# Mutating an antibody Fv against the pilus assembly protein PilZ

The antibody covered a surface of β-strands and connecting loops on PilZ, a pilus assembly protein from unclassified Candidatus Omnitrophota. Small hydrophobic side chains formed a patch on the strands, bordered by an acidic loop, a short turn, and an arginine near a tryptophan. All structures and binding changes described here were calculated from modelled interfaces, and none was measured.

Target sequence: MAQERREFHRVPQQFEVQYRLAGQMAASWHPAVTLNLSAAGVRMATDESLENDASVELKLQLPNSPQPLVVHGRVIWSQLQASGVCEIGVAFVDQSPEQQLHLDTLVQFLRKNV

Starting Fv: VH: QVQLVQSGAEVKKPGSSVKVSCKASGGTSIRGASSWVRQAPGQGLEWMGWINTRMGKTNYAQKFQGRVIITADESSNTAYMELNSLKSEDTAVYYCAKPDFSPVILGVGTGADNGLIWGQGTMVTVSS VL: DIVLTQTPLSLPVSLGDQASISCRSSQSLLDRFGENYLHWYLQKPGQSPKLLIYKASNRASGVPDRFSGSGSGTDFTLKISRVEAEDLGVYFCSQDGGSAPLTFGAGTKLELK

Computed backbone of the complex, before any changes:
Amino acid sequence: MAQERREFHRVPQQFEVQYRLAGQMAASWHPAVTLNLSAAGVRMATDESLENDASVELKLQLPNSPQPLVVHGRVIWSQLQASGVCEIGVAFVDQSPEQQLHLDTLVQFLRKNV
Amino acid sequence: QVQLVQSGAEVKKPGSSVKVSCKASGGTSIRGASSWVRQAPGQGLEWMGWINTRMGKTNYAQKFQGRVIITADESSNTAYMELNSLKSEDTAVYYCAKPDFSPVILGVGTGADNGLIWGQGTMVTVSS
Amino acid sequence: DIVLTQTPLSLPVSLGDQASISCRSSQSLLDRFGENYLHWYLQKPGQSPKLLIYKASNRASGVPDRFSGSGSGTDFTLKISRVEAEDLGVYFCSQDGGSAPLTFGAGTKLELK
Repeated sequence: MAQERREFHRVPQQFEVQYRLAGQMAASWHPAVTLNLSAAGVRMATDESLENDASVELKLQLPNSPQPLVVHGRVIWSQLQASGVCEIGVAFVDQSPEQQLHLDTLVQFLRKNV
Repeated sequence: QVQLVQSGAEVKKPGSSVKVSCKASGGTSIRGASSWVRQAPGQGLEWMGWINTRMGKTNYAQKFQGRVIITADESSNTAYMELNSLKSEDTAVYYCAKPDFSPVILGVGTGADNGLIWGQGTMVTVSS
Repeated sequence: DIVLTQTPLSLPVSLGDQASISCRSSQSLLDRFGENYLHWYLQKPGQSPKLLIYKASNRASGVPDRFSGSGSGTDFTLKISRVEAEDLGVYFCSQDGGSAPLTFGAGTKLELK
């Protein structure tokens, strides 16, 4: 069955997120800055490339909550920019219904705070 | 507050070399990407190259290939740019610059700009 | 290399005037997600460049509302609605969309008439 391609609203405001490769015990969190964020994924800038299809975890700060949201993602692409910075596209995967609600809420909050 | 502090002004003779330092402070690491850009008096900005310490890579503009060496020492939190075989047209202010990853939306930091944080500049004068 | 062409190179003004500066790119700076990798900097005399506008239209932190950026693809504009004395200096556009090198426009000197 062909699935209708959905257009997700992207939030262009930049903010810090943290990421790490999934499946590594005690892996350190690394900083990145979002370039845009939607309910389906994130484009972020950081100082390393990641391999396509790599599994990552992303730590996102929620508005009005001290606890961050940790979501799983898969690297779709990675590109080295003219500045020496890497841009990475990540698709969110395997979210629970609760995680999806938090993602939707975060995106909605960011869209309203212009 | 993130700052990039560069070494002081230098006066050099043609044919010599200069090495400019750029120390990151305010809780930011020199780790990752940093660029060097110069500006001759009354002229525009000219990118020289970058180093990315996490990727173990350097990239030099074609014009400076073979004359420029960009390095970083993570233990001293300092990047360096060395320019060899100096000529009078190398008289310029030399800037280091680093991507700004500061957050904006969640009430922390000053802003996560896609632009660069710049050092104060180092004047290098090449004259006989 | 992506060439950025700024016009005018010199822009004499009186305080309170509106100012408009153009930057044209030799290649589109628009990515597949609708972002333009074109940035504007102000360099005041004796100072390093400071970011004003990122991604064509977003004001950097602390930049007053009188600054606005517009444009997409190859044609971009920086406007200052009411020039103040602190706005004098040289304005550069820059681009970082794609592989090296990072490039800059030649600059526009905003100066008193």

Numbering runs sequentially along each chain rather than following an antibody scheme. Antibody residues carry the label VH or VL, and unlabelled residues belong to the target.

Initially, VH F101 lay on the hydrophobic patch, VH R54 paired with acidic D47 and E48, and VH W50 covered the turn around A82. Each mutant was built on the reference, the best design up to that point.

## VL F33D and VL K55F

Combining VL F33D with VL K55F left predicted binding essentially unchanged. In CDR-L1, aspartate gave up the ring's contact with W77 but formed a salt bridge to R43. The new CDR-L2 phenylalanine settled on L35, while VH N114 lost its hydrogen bond to Q14. These exchanges may have cancelled out, and the starting Fv remained the reference.

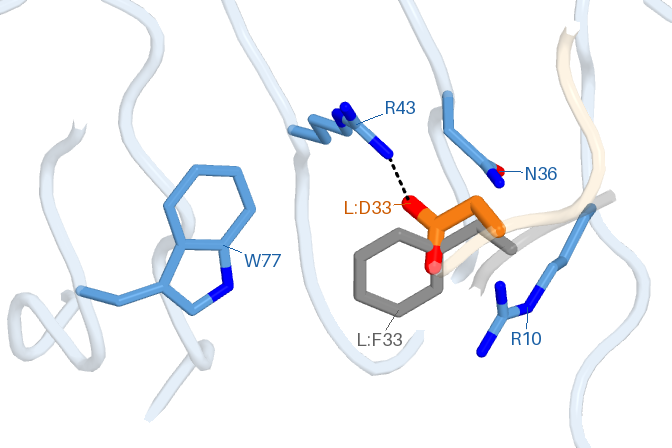
VL F33D beside target R43 and W77, with the old side chain gray, the new one orange and target residues blue. Dashes in these pictures mark polar contacts in a single prediction; the text goes by what most predictions agree on, which may be fewer bonds.

## VH M55L and VL G98T

VH M55L with VL G98T was predicted to be tolerated, without enough benefit to be kept. Leucine in CDR-H2 met E48, L80 and C86, as the similarly hydrophobic methionine had. In CDR-L3, threonine touched Q79, and the backbone hydrogen bond to A82 passed to VL G97.

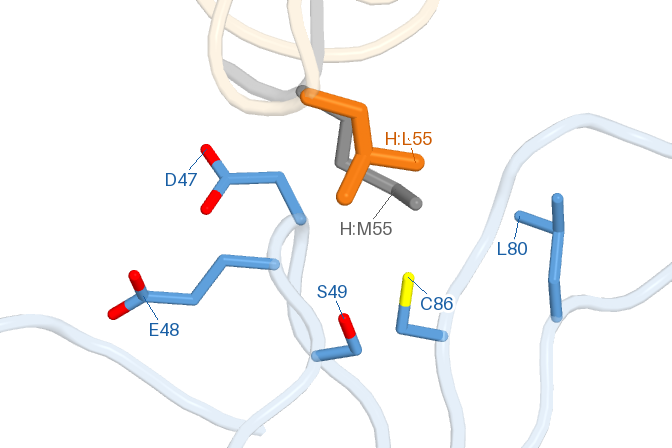
VH M55L among target E48, L80 and C86.

## VL R32Y and VL Y54N

The mutant carrying VL R32Y and VL Y54N underperformed in silico. The CDR-L1 arginine had only grazed W77, and the framework tyrosine had scarcely reached Q14. The new complex could not be modelled reliably, so contacts offered no explanation.

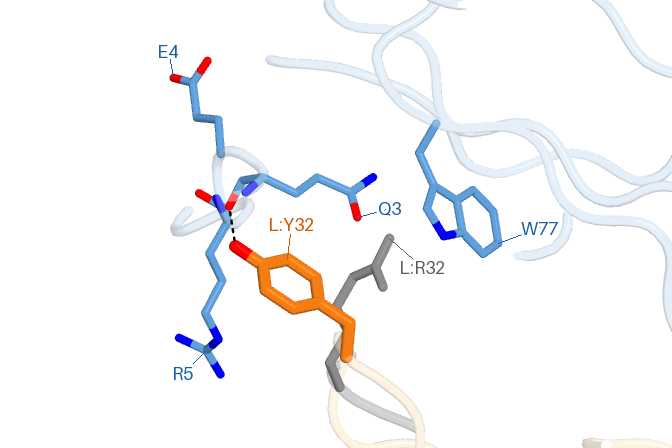
VL R32Y near target E4, R5 and W77.

## VH L106F and VL G98Q

With VH L106F and VL G98Q, predicted binding improved. The CDR-H3 leucine had touched Q61 alone, whereas phenylalanine extended across L62 and P63, nonpolar partners suited to a ring. Glutamine preserved the CDR-L3 backbone bond to A82. Broader packing may have helped, although neither mutation was tested alone. Both entered the reference.

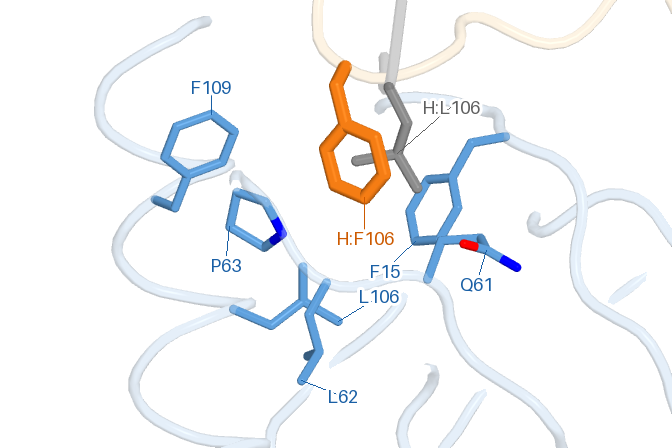
VH L106F with target Q61, L62 and P63.

## VH R54H and VL F33L

Introducing VH R54H and VL F33L reduced predicted binding. Histidine in CDR-H2 stayed against D47 and E48 but lost arginine's salt bridges to them and its hydrogen bond to H30. Leucine retained the CDR-L1 contacts with R43 and W77. The shorter, mostly neutral histidine probably suited the acidic loop poorly, though the pairing left this uncertain.

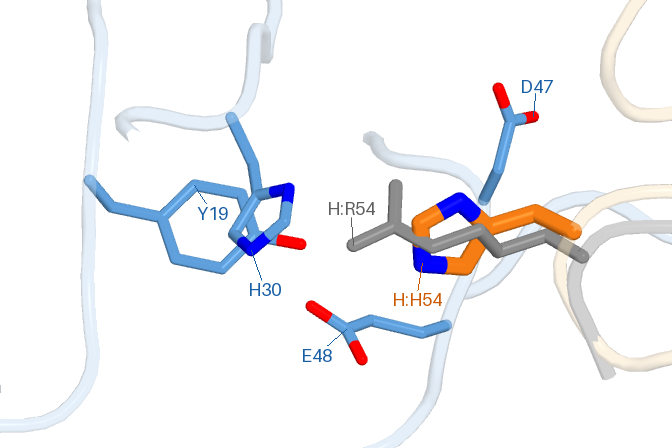
VH R54H facing target H30, D47 and E48.

## VH P103M and VL S99A

VH P103M plus VL S99A was predicted to be damaging. The CDR-H3 proline had rested on F15 and E16, but methionine reached only E16, and VH A112 and VH N114 lost contact with Q14. Alanine in CDR-L3 stayed as peripheral as serine. A shift in CDR-H3 may have outweighed gains elsewhere, including a salt bridge from VL K55 to E87.

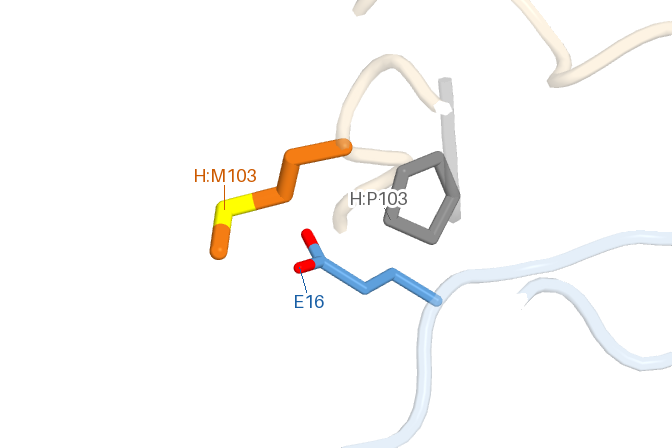
VH P103M near target E16, with the old binder superimposed on the new pose.

## VH N114W and VL Y37N

Predicted binding was reduced when VH N114W was combined with VL Y37N.

Tryptophan in CDR-H3 exchanged a hydrogen bond to Q14 for packing against L35 and A45. The CDR-L1 tyrosine had hydrogen-bonded to R43 and E87, whereas asparagine, presumably too short, made no lasting contact. The added hydrophobic surface apparently failed to compensate for the polar losses.

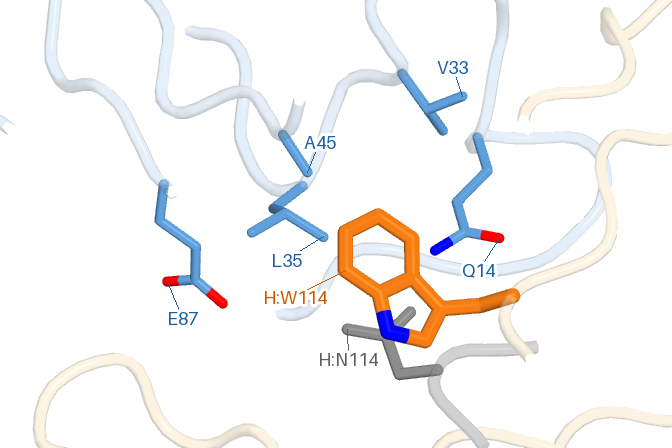
VH N114W among target Q14, L35 and A45.

## VH G32F and VL A100P

The VH G32F and VL A100P mutant outperformed the reference in silico and replaced it. Glycine in CDR-H1 had hardly met the target; phenylalanine covered T46 and V85, and nearby VH I30 gained contacts with P31, A32 and T46. In CDR-L3, proline sat more firmly against A82 than alanine had. Either loop could have contributed by burying nonpolar surface, despite a lost hydrogen bond from VH N52 to G84.

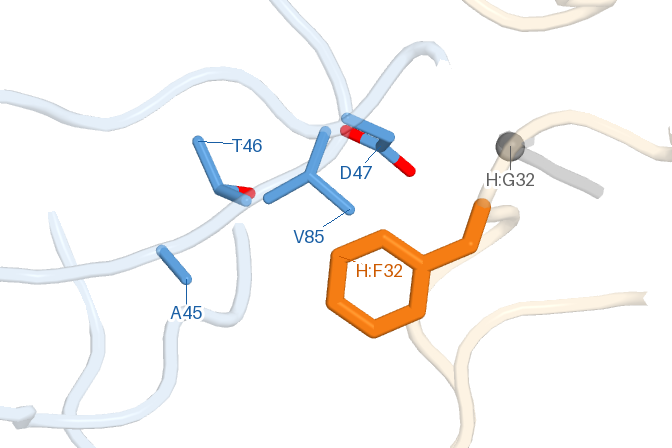
VH G32F beside target T46, D47 and V85.

## VH I105V and VH G109F

After VH I105V and VH G109F, both in CDR-H3, predicted binding was about the same. Neither isoleucine nor valine engaged the target consistently. Phenylalanine reached F15, L110 and N113, where glycine had made no stable contact. The contacts did not reveal why this brought no benefit, and neither mutation was retained.

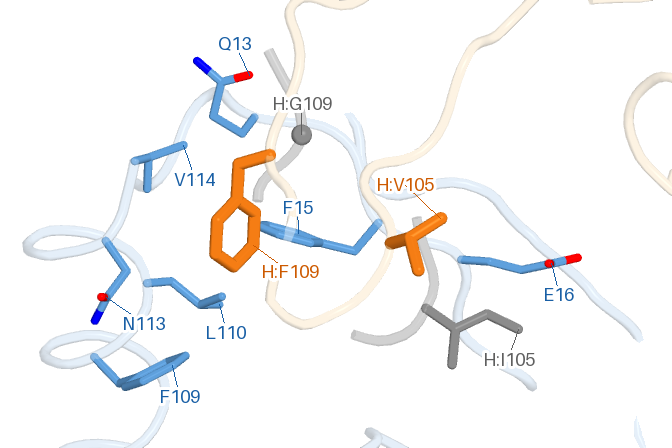
VH G109F and VH I105V with target F15, L110 and N113.

## VH S29Y and VL G97K

Together, VH S29Y and VL G97K greatly reduced predicted binding. Replacing a peripheral CDR-H1 serine, tyrosine spread over E16, P31, A32 and V33 and hydrogen-bonded to the A32 backbone, but VH I30 lost its recently acquired contacts. The CDR-L3 lysine gained a backbone bond to A82, while VL K55 came close to the similarly charged R43. Competition for space and charge repulsion were both plausible costs.

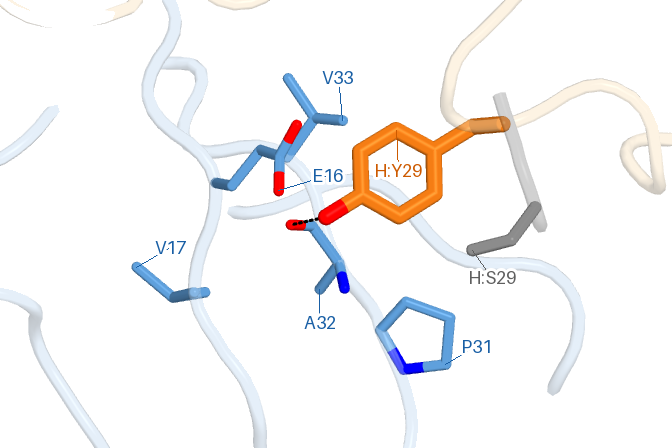
VH S29Y alongside target E16, P31, A32 and V33.

## VH N52D and VL S99T

VH N52D with VL S99T was predicted to be severely damaging. The CDR-H2 asparagine had hydrogen-bonded to the D47 backbone, while the CDR-L3 serine only brushed A82. No dependable structure emerged for this mutant, so repulsion between aspartate and the acidic loop remained a conjecture.

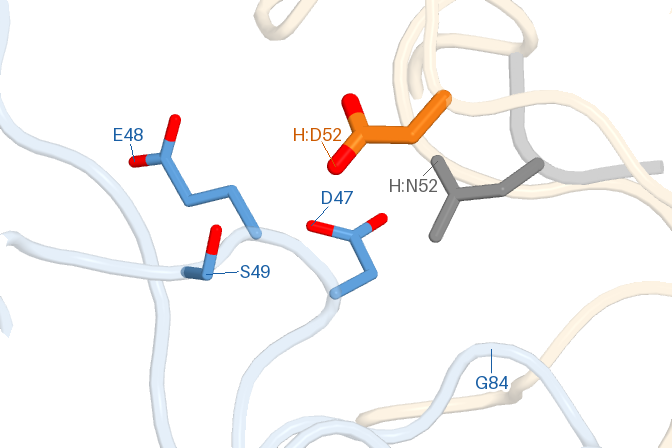
VH N52D near target D47, E48 and G84.

## VH F101N and VL F33P

The mutant bearing VH F101N and VL F33P underperformed by a wide margin in silico. The CDR-H3 phenylalanine had covered V33, L35, A45 and V85, and the small, polar asparagine held none of them. Proline in CDR-L1 lost W77 and scarcely reached R43. Uncovering the hydrophobic patch was probably costly, but both rings were removed at once.

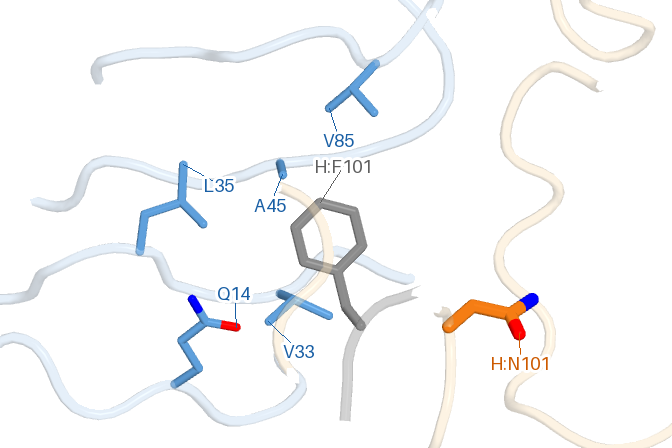
VH F101N over target V33, L35, A45 and V85.

## VH P103T and VL S99E

VH P103T and VL S99E were jointly predicted to be advantageous and were carried forward. Threonine kept proline's contacts with F15 and V33 and traded E16 for Q14, to which VH S102 added a backbone hydrogen bond. Glutamate remained at the margin, but its CDR-L3 neighbour VL D96 gained hydrogen bonds to Q81. The benefit may therefore have come through adjustment of the surrounding loops.

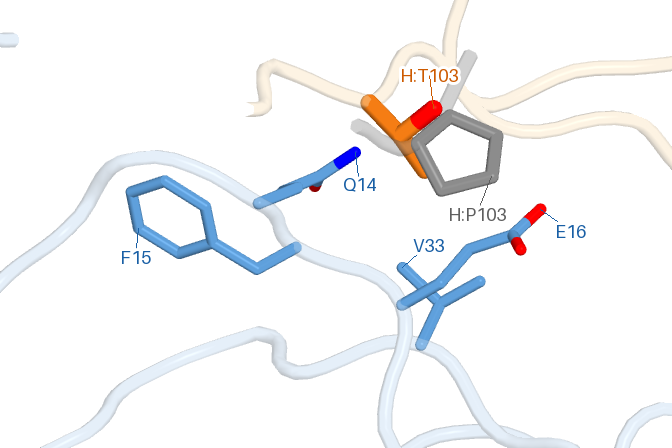
VH P103T with target Q14, F15, E16 and V33.

## VH W50M and VL E35S

Pairing VH W50M with VL E35S reduced predicted binding. The CDR-H2 tryptophan had covered L80, S83 and G84 and hydrogen-bonded to the A82 backbone. Methionine, narrower and lacking a side-chain donor, kept only G84. The CDR-L1 position stayed marginal to R43, while VL D96 lost its hold on Q81. A looser fit around the turn was a likely explanation.

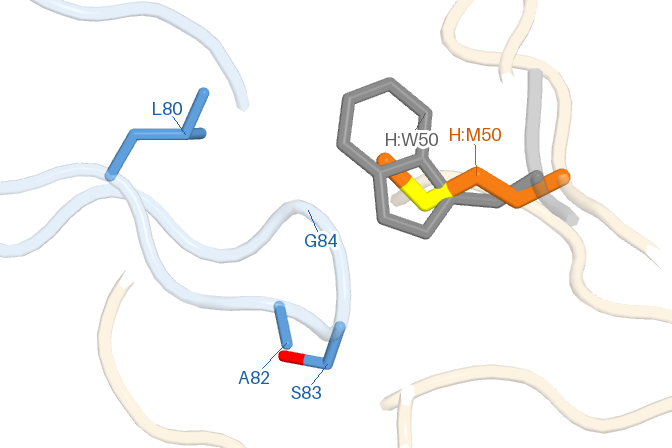
VH W50M beside target L80, A82, S83 and G84.

## VH F106L and VL P101A

The reversion VH F106L, accompanied by VL P101A, left predicted binding roughly unchanged and was not adopted. Phenylalanine had lain on L62 and P63; leucine now met F15, Q61, L62 and L110. Alanine, like proline, only skimmed A82 from CDR-L3. In this background, either hydrophobic side chain seemed adequate at VH position 106.

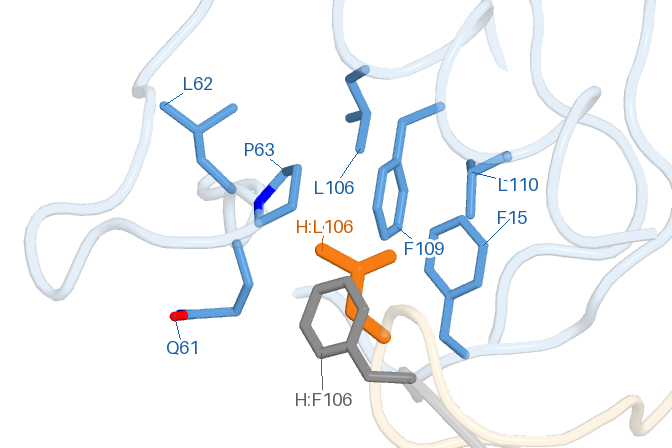
VH F106L among target F15, Q61, L62, P63 and L110.

## VH I105Y and VH N114Y

The CDR-H3 mutations VH I105Y and VH N114Y were predicted to be tolerated, and the reference stood. VH Y105 reached Q61 from a previously disengaged position. VH Y114 surrendered the hydrogen bond to Q14 but lay against L35 and bonded to E87. The loss of hydrogen bonds between VL D96 and Q81 may have offset these additions.

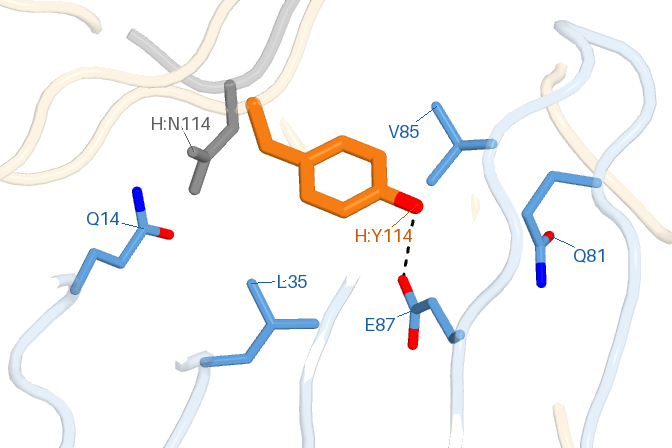
VH N114Y near target Q14, L35 and E87.

## VH S35T and VL R32F

With VH S35T and VL R32F, predicted binding was sharply reduced. Threonine in CDR-H1 grazed S83, as serine had. The CDR-L1 arginine by now rested on W77, whereas phenylalanine found no stable partner, and VL D96 lost its contacts with Q81. These losses may have contributed but did not clearly account for so large an effect.

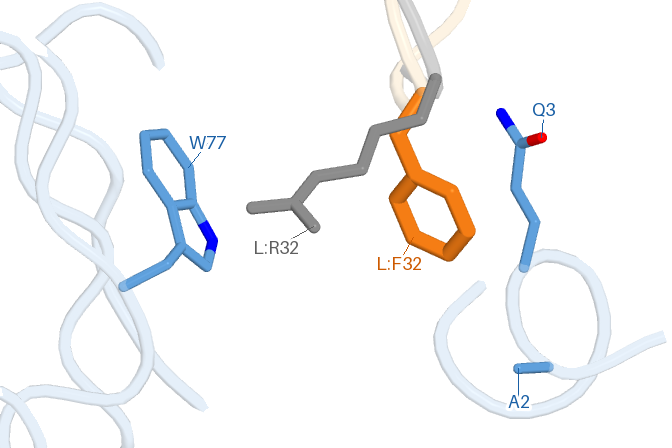
VL R32F with target A2, Q3 and W77.

## The resulting Fv

The best design combined VH G32F, P103T and L106F with VL G98Q, S99E and A100P. It far outperformed the starting Fv in silico, and its interface was modelled with confidence.

Final Fv: VH: QVQLVQSGAEVKKPGSSVKVSCKASGGTSIRFASSWVRQAPGQGLEWMGWINTRMGKTNYAQKFQGRVIITADESSNTAYMELNSLKSEDTAVYYCAKPDFSTVIFGVGTGADNGLIWGQGTMVTVSS VL: DIVLTQTPLSLPVSLGDQASISCRSSQSLLDRFGENYLHWYLQKPGQSPKLLIYKASNRASGVPDRFSGSGSGTDFTLKISRVEAEDLGVYFCSQDGQEPPLTFGAGTKLELK

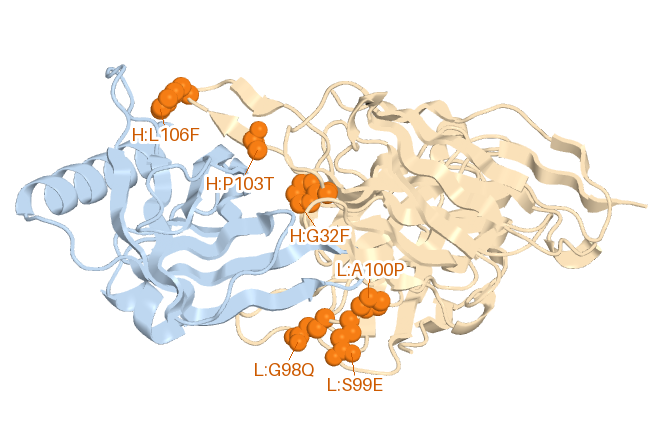
The final complex, with the target pale blue, the binder pale orange and the mutated side chains as orange spheres.

## What the PilZ surface favored

The predictions favored hydrophobic cover over the strands: an aromatic residue at VH 101 on V33, L35, A45 and V85, extended by VH F32 and VH I30 around T46. At the acidic loop, they favored a long, positive side chain at VH 54 and a neutral hydrogen-bonding one at VH 52. The turn around A82 suited the broad ring of VH W50, hydrogen bonds from VL D96 and compact packing by VL P100.

At the edges, the preferred design placed VL Y37 against E87, VL R32 on W77 and a small threonine at VH 103 beside Q14. Similar hydrophobic residues appeared interchangeable at VH 55 and VH 106.

The modelled results argued against shrinking VH W50, VH F101 or VL Y37, removing the charge of VH R54, adding an acid at VH 52, or placing aromatics at VH 29 and VL 32. Extra rings in CDR-H3 often added contacts without improving predicted binding. Because every mutant carried two mutations, each of these single-position preferences remained an inference.